# Mutating a minibinder against a Romboutsia DUF3343 protein

The binder covers a patch of β-strands on the DUF3343 domain-containing protein from Romboutsia, along with neighbouring loops and one side of a helix. Methionine, leucine, proline and isoleucine make part of this surface hydrophobic, with threonines and charged residues alongside.

Target sequence, possibly one domain of the protein: MNEMYIVSFNSTHHAIRLDKLLSEASVRATTLPTPREITASCGISIRFLYDDIDKVKNTLIENSVEYKGIYKITRLENGSKKVENID

Starting minibinder, 92 residues: QNDEDTDTDGILAYYQNRFQDFKYVFNQLIERLSGGGEMADKFRAFSSTFNNFADRILKRLDDDDDDEAVEELEKFFDRFEDYFMDFFFNNQ

The predicted pose of the binder on its target:
Amino acid sequence: MNEMYIVSFNSTHHAIRLDKLLSEASVRATTLPTPREITASCGISIRFLYDDIDKVKNTLIENSVEYKGIYKITRLENGSKKVENID
Amino acid sequence: QNDEDTDTDGILAYYQNRFQDFKYVFNQLIERLSGGGEMADKFRAFSSTFNNFADRILKRLDDDDDDEAVEELEKFFDRFEDYFMDFFFNNQ
Repeated sequence: MNEMYIVSFNSTHHAIRLDKLLSEASVRATTLPTPREITASCGISIRFLYDDIDKVKNTLIENSVEYKGIYKITRLENGSKKVENID
Repeated sequence: QNDEDTDTDGILAYYQNRFQDFKYVFNQLIERLSGGGEMADKFRAFSSTFNNFADRILKRLDDDDDDEAVEELEKFFDRFEDYFMDFFFNNQ
């Protein structure tokens, strides 16, 4: 398990809204601090399983949830992290 | 007027928002650790330490042009971010 996927935000309101919408839809998701490598004004990010990416994207669109980006984070052997925008 | 303008000249406001966002994250993690236990106690202790640190360091930023307080804040967030990343990578 050397990778994870997150949604980041520029609005705390939208971050909290997605968190609740995914919980209500029984999508496995959890909150985490936004990585410093991501230039975002909201420190709340939401981790989800890659298999759920289409459901997460549909939830964002159908509920007009604004977000900054969708990122893949990979832990490297030297302990550093790689952050890729996959949106 | 620009949406991409990161006019957070008030570095105090930037860190206040970061602390508030971390509180939300801690509360959600604690809430999801049903039944309590060592991990929930650990996150609760982190939340308490986080709040106490926030009160002290934000006052230093507000009182004076304290470059050392900014450095402490950056190190604080780096350590906690690293902790959470390790936690999520190791505990799925």

The binder meets the target mainly through helices 1 and 3. All structures and outcomes here are computed rather than measured, with each effect judged by comparing predicted interfaces. Each trial mutates the incumbent, the best design so far, and its mutations carry forward only where stated.

## Trial 1: D21V and F89R

Binder D21, on helix 1, hydrogen-bonds to target T12 and the G43 backbone. Binder F89, on helix 3, rests against target N2, E3, M4, I73 and R75. The predicted binding verdict on this pair: greatly worsened.

No reliable pose emerges. Valine cannot make aspartate's side-chain hydrogen bonds, and arginine would bring positive charge near target R75, so either mutation could be responsible.

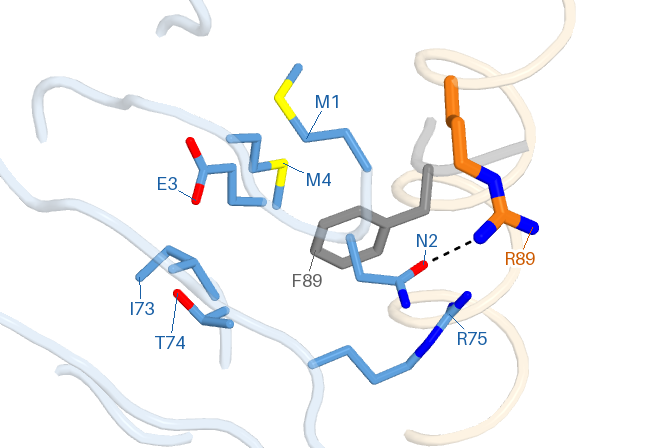
F89R beside target M4, I73 and R75, with the old side chain gray, the new one orange and target residues blue. Each close-up shows one of several predicted models, with close polar atoms joined by dashes; the description keeps to bonds found in a majority of the models.

## Trial 2: Y24I and V25L

On helix 1, Y24 lies against target I16, T31 and I44 and hydrogen-bonds to target D19, while V25 nestles among target T31, L32, P33 and I44. What this variant does to predicted binding, relative to the incumbent, is reduce it sharply.

The binder cannot be placed with confidence. Isoleucine lacks tyrosine's reach and hydroxyl, and leucine may fit poorly in valine's space.

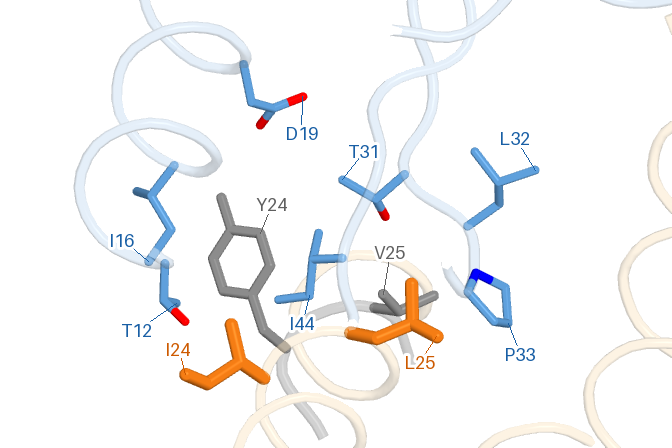
Y24I and V25L with target I16, D19, T31, L32, P33 and I44.

## Trial 3: Y24N and L29F

Asparagine replaces the Y24 ring that spans target I16, T31 and I44. Further along helix 1, phenylalanine replaces L29, which only grazes target T30 and T31. What the pair does, basically, is cut modelled binding severely.

The pose is again unresolved. Lost aromatic packing is a plausible cause, though added bulk at binder position 29 could also interfere.

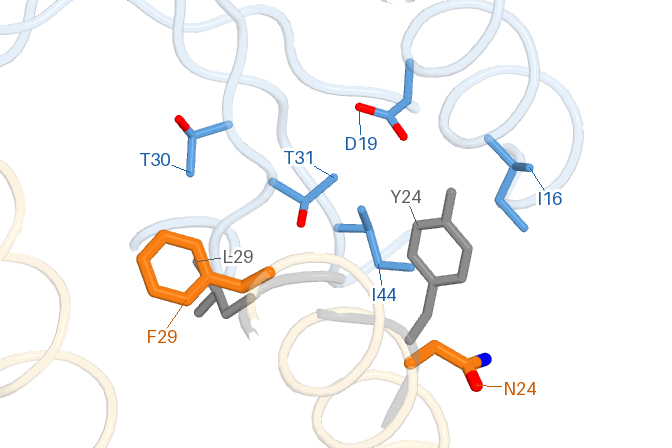
Y24N and L29F with target I16, D19, T30, T31 and I44.

## Trial 4: Y24F and F88P

Y24F removes the hydroxyl that bonds to target D19. F88P removes a helix 3 ring lying on target M4, T30 and L32. The verdict on computed binding: worsened.

F24 keeps target I16 and I44, but P88 merely brushes target R47. The pose shifts, and binder D21 loses its hydrogen bonds. Proline probably disturbs the helix as well as covering less surface, but its effect cannot be separated from that of the missing hydroxyl.

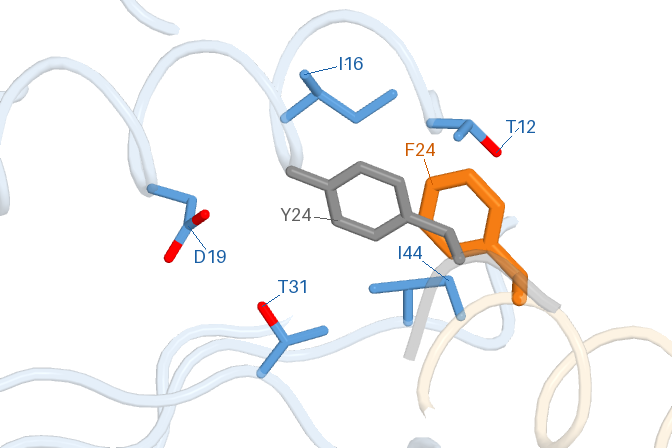
Y24F with target T12, I16, D19, T31 and I44.

## Trial 5: E4Y and E74Q

Neither binder E4, in a loop, nor E74, on helix 3, has a lasting contact with the target. Against the incumbent, this variant does essentially nothing to predicted binding.

The replacements also make no stable contact, which suggests that these two negative charges matter little to the interface.

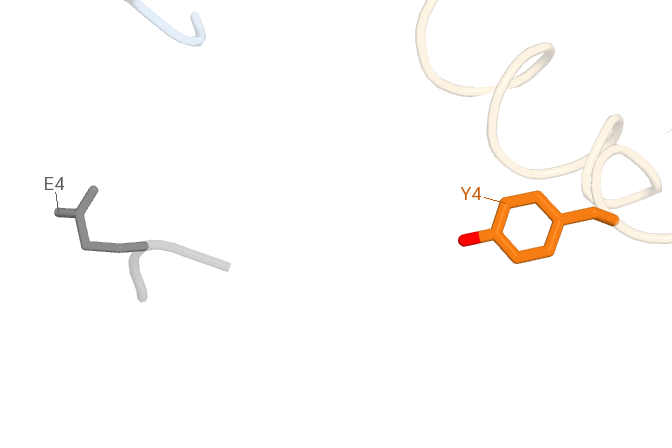
E4Y, with the old binder laid onto the new pose and no target residue near enough to draw.

## Trial 6: R32S and F84L

Binder R32, on helix 1, hydrogen-bonds to target T30 and the A29 backbone. Binder F84, on helix 3, touches target P33. In effect, the mutations leave expected binding as it was.

S32 makes no persistent contact, while L84 still meets target P33. The arginine's hydrogen bonds appear dispensable, and an aliphatic side chain seems sufficient against the proline.

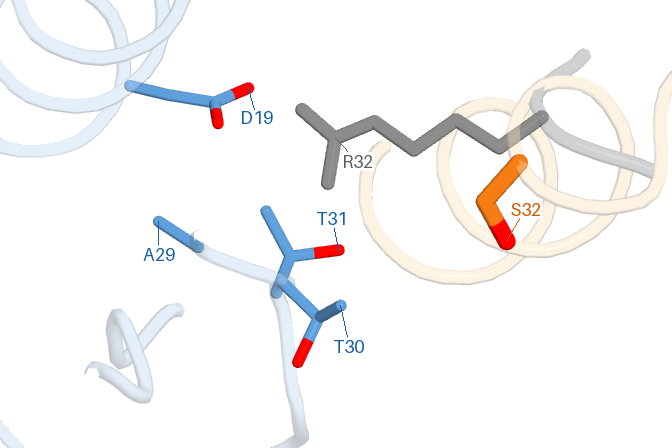
R32S with target D19, A29, T30 and T31.

## Trial 7: L29K and F89I

Binder L29 skims target T30 and T31, and F89 sits between the target's N-terminal residues and its I73 and R75. Predicted binding with both replaced: steady.

K29 hydrogen-bonds to target T30. I89 meets target M4 and L32, and its backbone bonds to target R47. The pose shifts, costing binder D21 and Y24 their hydrogen bonds while binder R18 and Q28 gain others. These gains and losses may roughly cancel.

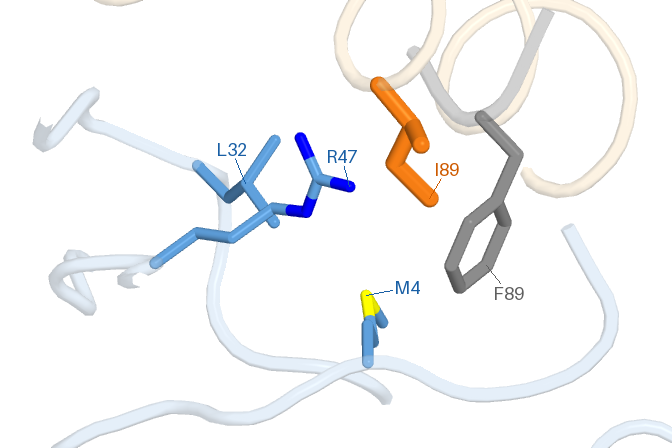
F89I with target M4, L32 and R47, the old binder laid onto the new pose.

## Trial 8: V25T and D78P

Binder V25 contacts target T31, L32, P33 and I44, whereas D78, on helix 3, hardly reaches target R36. What the variant does to modelled binding is next to nothing.

T25 retains target L32 and P33, and the P78 backbone bonds to target R36. Threonine shares valine's β-branched shape, which may explain the tolerance. Binder D21 loses its hydrogen bonds, perhaps offset by gains such as a salt bridge from binder D86 to target R75.

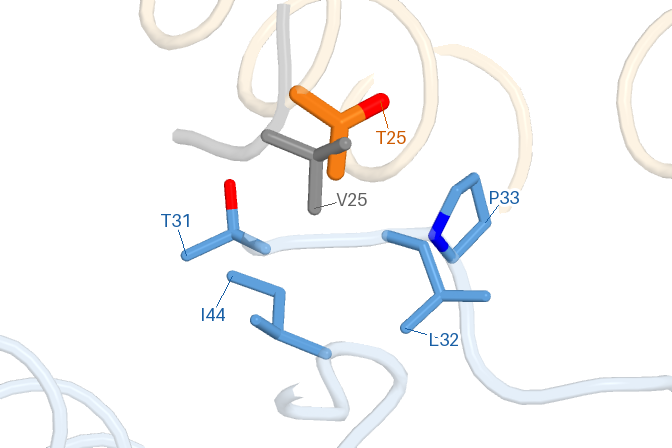
V25T with target T31, L32, P33 and I44.

## Trial 9: V25L and F89H

V25L lengthens the side chain facing target L32, P33 and I44. F89H changes the ring lying against target M4, I73 and R75. Put simply, the pair greatly reduces predicted binding.

There is no dependable pose to inspect. Both variants containing V25L fare this way, hinting at a shape mismatch, but the more polar histidine may also suit target M4 and I73 poorly.

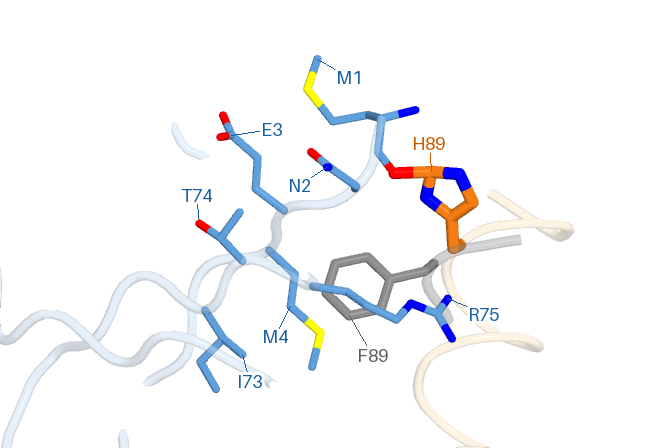
F89H with target N2, E3, M4, I73 and R75.

## Trial 10: E4D and E74D

Two binder glutamates without regular target contacts become shorter while keeping their charge. The computed binding verdict: about unchanged.

Neither aspartate engages the target, which probably explains the result. Binder D78 settles against target R36 without evident benefit.

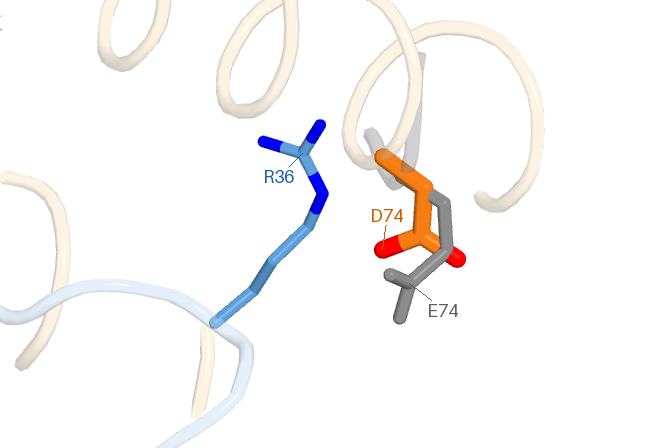
E74D with target R36.

## Trial 11: F77Y and F89Y

Two helix 3 rings gain a hydroxyl: F77, which has no consistent partner, and F89, which lies on target N2, E3, M4, I73 and R75. Relative to the incumbent, the effect on predicted binding is negligible.

Y77 reaches target R36, and Y89 keeps the old partners except I73. Small gains and losses elsewhere may balance. Position 89 seems to accept a hydroxyl on its large ring.

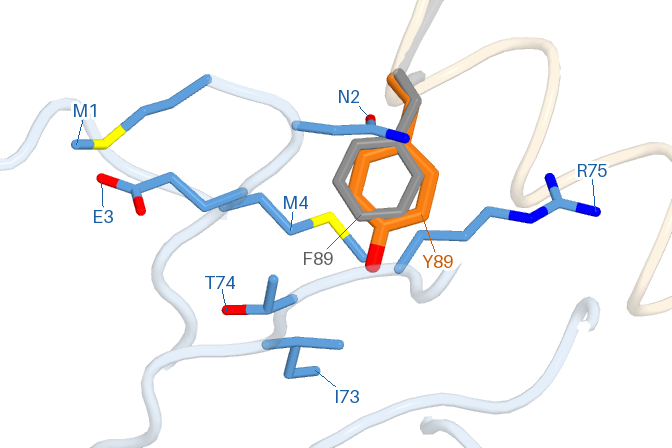
F89Y with target N2, E3, M4, I73 and R75.

## Trial 12: F84L and F88V

Smaller aliphatic residues replace two helix 3 rings, F84 on target P33 and F88 on target M4, T30 and L32. What this does, basically, is boost predicted binding. The variant becomes the incumbent, and both mutations carry forward.

L84 keeps target P33, while V88 touches target T30, L32 and R47. Binder D86 gains a salt bridge to target R75, and binder Q92 a hydrogen bond to target R47. Less bulk may let the end of the helix seat better. The level result with F84L in trial 6 hints at a role for F88V, but neither is tested alone.

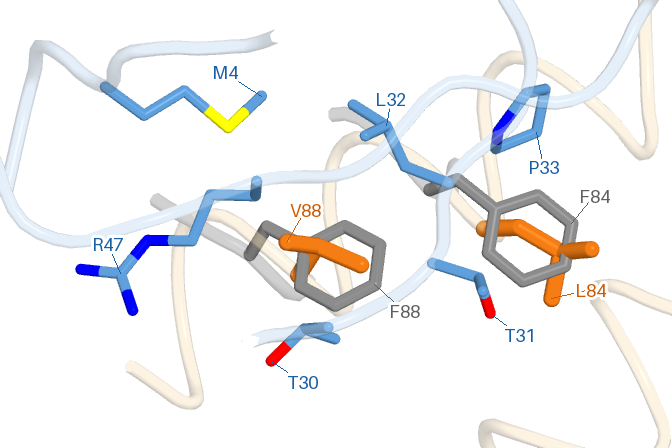
F84L and F88V with target M4, T30, L32, P33 and R47.

## Trial 13: D62A and M85Y

Binder D62, on helix 2, has no sustained target contact. M85, on helix 3, lies among target M4, L32, P35 and K81. The verdict on modelled binding: improved. This becomes the incumbent, with both mutations joining F84L and F88V.

Y85 keeps methionine's partners, adds target P33 and I73, and hydrogen-bonds to the P33 backbone. A62 remains out of contact. A ring that fills hydrophobic space while satisfying a backbone polar group is the likelier explanation, although a contribution from D62A cannot be excluded.

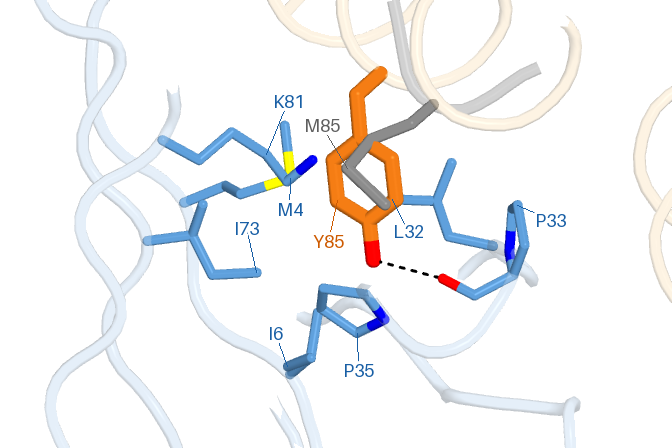
M85Y with target M4, I6, L32, P33, P35, I73 and K81.

## Trial 14: V25I and Q28K

In the incumbent, V25 touches target T31, L32, P33 and I44, with a backbone hydrogen bond to T31. Binder Q28, a turn along helix 1, also leans on target T31. What this variant does to expected binding is essentially nothing.

I25 preserves valine's contacts, consistent with a preference for β-branching. K28 forms a salt bridge with target D19 as binder R32 loses its own, so one charge pair may simply replace another.

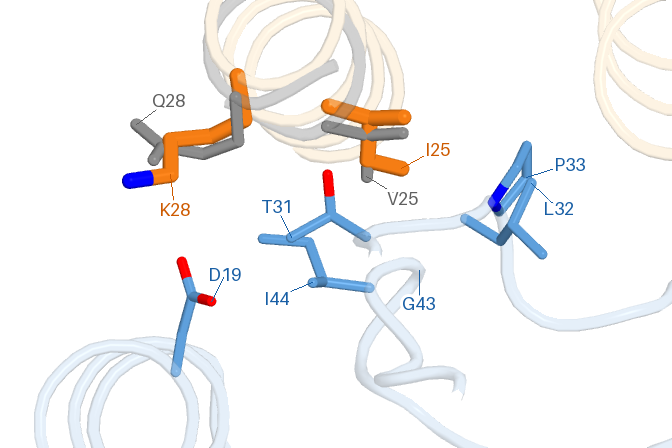
V25I and Q28K with target D19, T31, L32, P33 and I44.

## Trial 15: F22L and R32K

On helix 1, F22 rests on target P33 and R32 pairs with target D19. Together, the mutations basically leave computed binding where it was.

L22 still covers target P33, and K32 trades the salt bridge for a hydrogen bond to the target A29 backbone. Leucine again seems adequate against the proline, and the salt bridge looks replaceable.

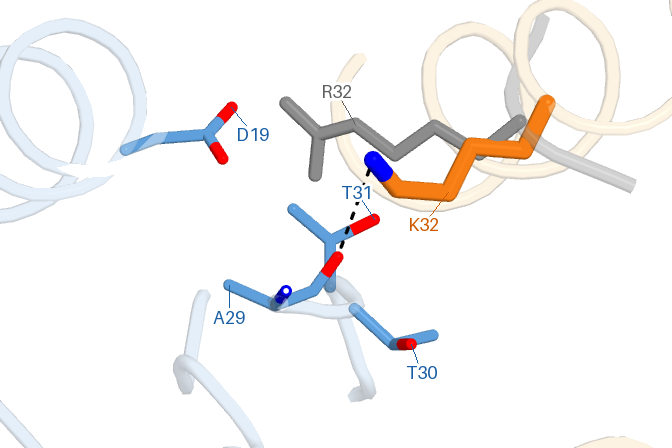
R32K with target D19, A29, T30 and T31.

## Trial 16: D21P and F89H

Binder D21 bonds to target T12 and the G43 backbone, and F89 spans target N2, E3, M4, I73 and R75. The predicted verdict on binding: much worsened.

P21 touches target G43 and I44 without hydrogen bonds, and H89 retains only target N2. Binder V25 also loses its bond to target T31 and its contact with target I44. Both helices appear to lose their grip, and proline may additionally strain helix 1.

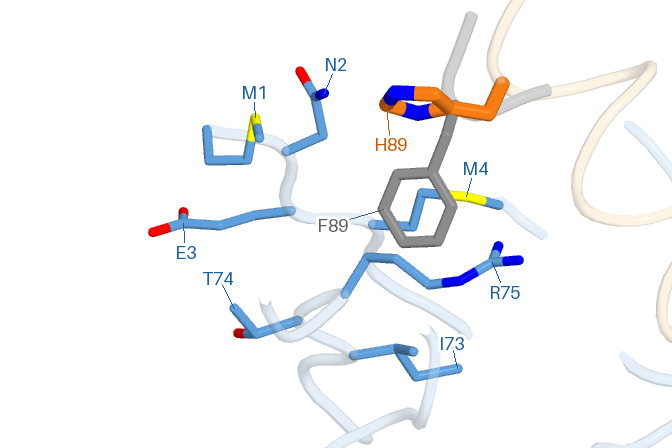
F89H with target N2, E3, M4, I73 and R75.

## Trial 17: D21V and Q92R

D21V removes the carboxylate that bonds to target T12 and G43. Q92R changes the binder's terminal residue, which hydrogen-bonds to target R47 and the backbone of target M1 and E3. Compared with the incumbent, this variant reduces predicted binding.

V21 keeps only packing against target G43 and I44, while R92 scarcely reaches target R28 and R47. Binder V25 loses the same contacts as in trial 16. Missing hydrogen bonds at both sites and repulsion between arginines are plausible causes.

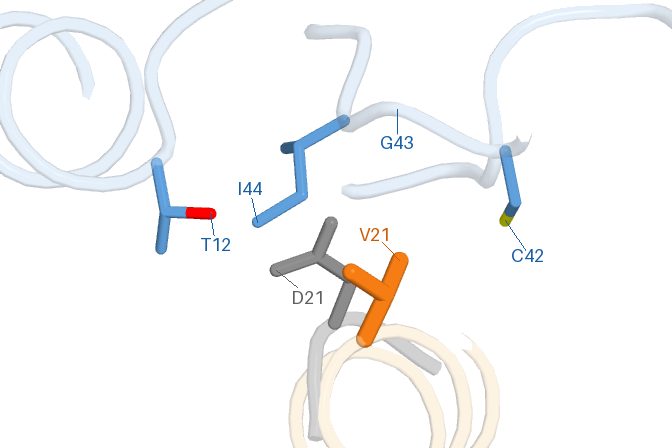
D21V with target T12, C42, G43 and I44.

## Trial 18: T8D and D86N

Binder T8, on helix 1, has no stable target partner, while D86, on helix 3, forms a salt bridge with target R75. What the pair does, in short, is leave modelled binding about the same.

D8 stays out of contact, and N86 hydrogen-bonds to target R75. A neutral polar partner apparently serves that arginine about as well as a charged one.

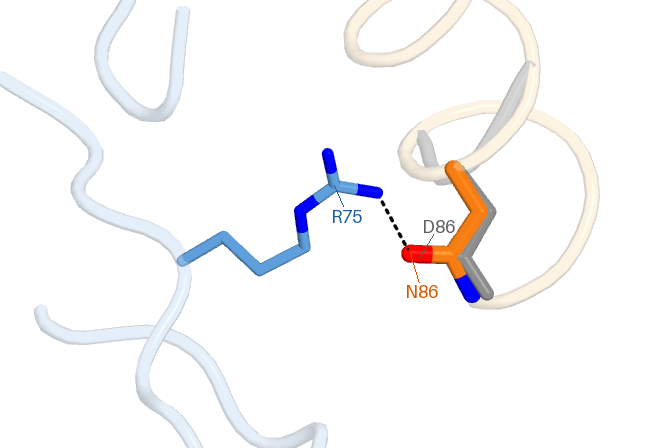
D86N with target R75.

## The final design: D62A, F84L, M85Y and F88V

The best design overall is the incumbent from trial 13. It has a confidently modelled interface and is predicted to bind far better than the start.

Final sequence: QNDEDTDTDGILAYYQNRFQDFKYVFNQLIERLSGGGEMADKFRAFSSTFNNFADRILKRLADDDDDEAVEELEKFFDRFEDYLYDFVFNNQ

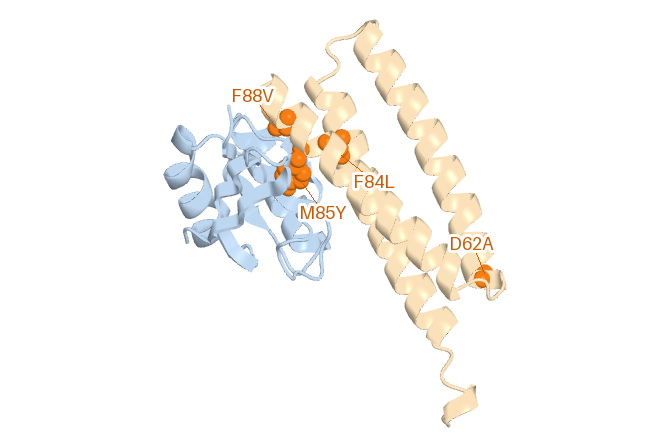
The final complex, with the target pale blue, the binder pale orange and the D62A, F84L, M85Y and F88V side chains as orange spheres.

## What this target wants from a binder

On binder helix 3, the predictions favor tyrosine at 85, lying among target M4, L32, P35 and I73 and bonding to the P33 backbone, flanked by the modest hydrophobes L84 and V88. Binder position 89 accepts phenylalanine, tyrosine or, with a shifted pose, isoleucine. Around this core, binder D78, E81 and D82 pair with target R36, aspartate or asparagine at 86 meets target R75, and binder Q92 bonds to target R47.

On helix 1, they favor aspartate at 21 beside target T12 and G43, although some variants lose its hydrogen bonds at no net cost. They also favor tyrosine at 24, reaching target I16 and D19, and a β-branched residue at 25 against target L32 and P33. Binder positions 22, 28 and 32 are more permissive, and changes confined to noncontacting positions 4 and 74 achieve little.

Because mutations come in pairs, single-residue preferences remain inferences. With that limit, the predictions favor avoiding valine or proline at binder position 21, replacement of Y24, leucine at 25, proline at 88, histidine or arginine at 89, and arginine at 92.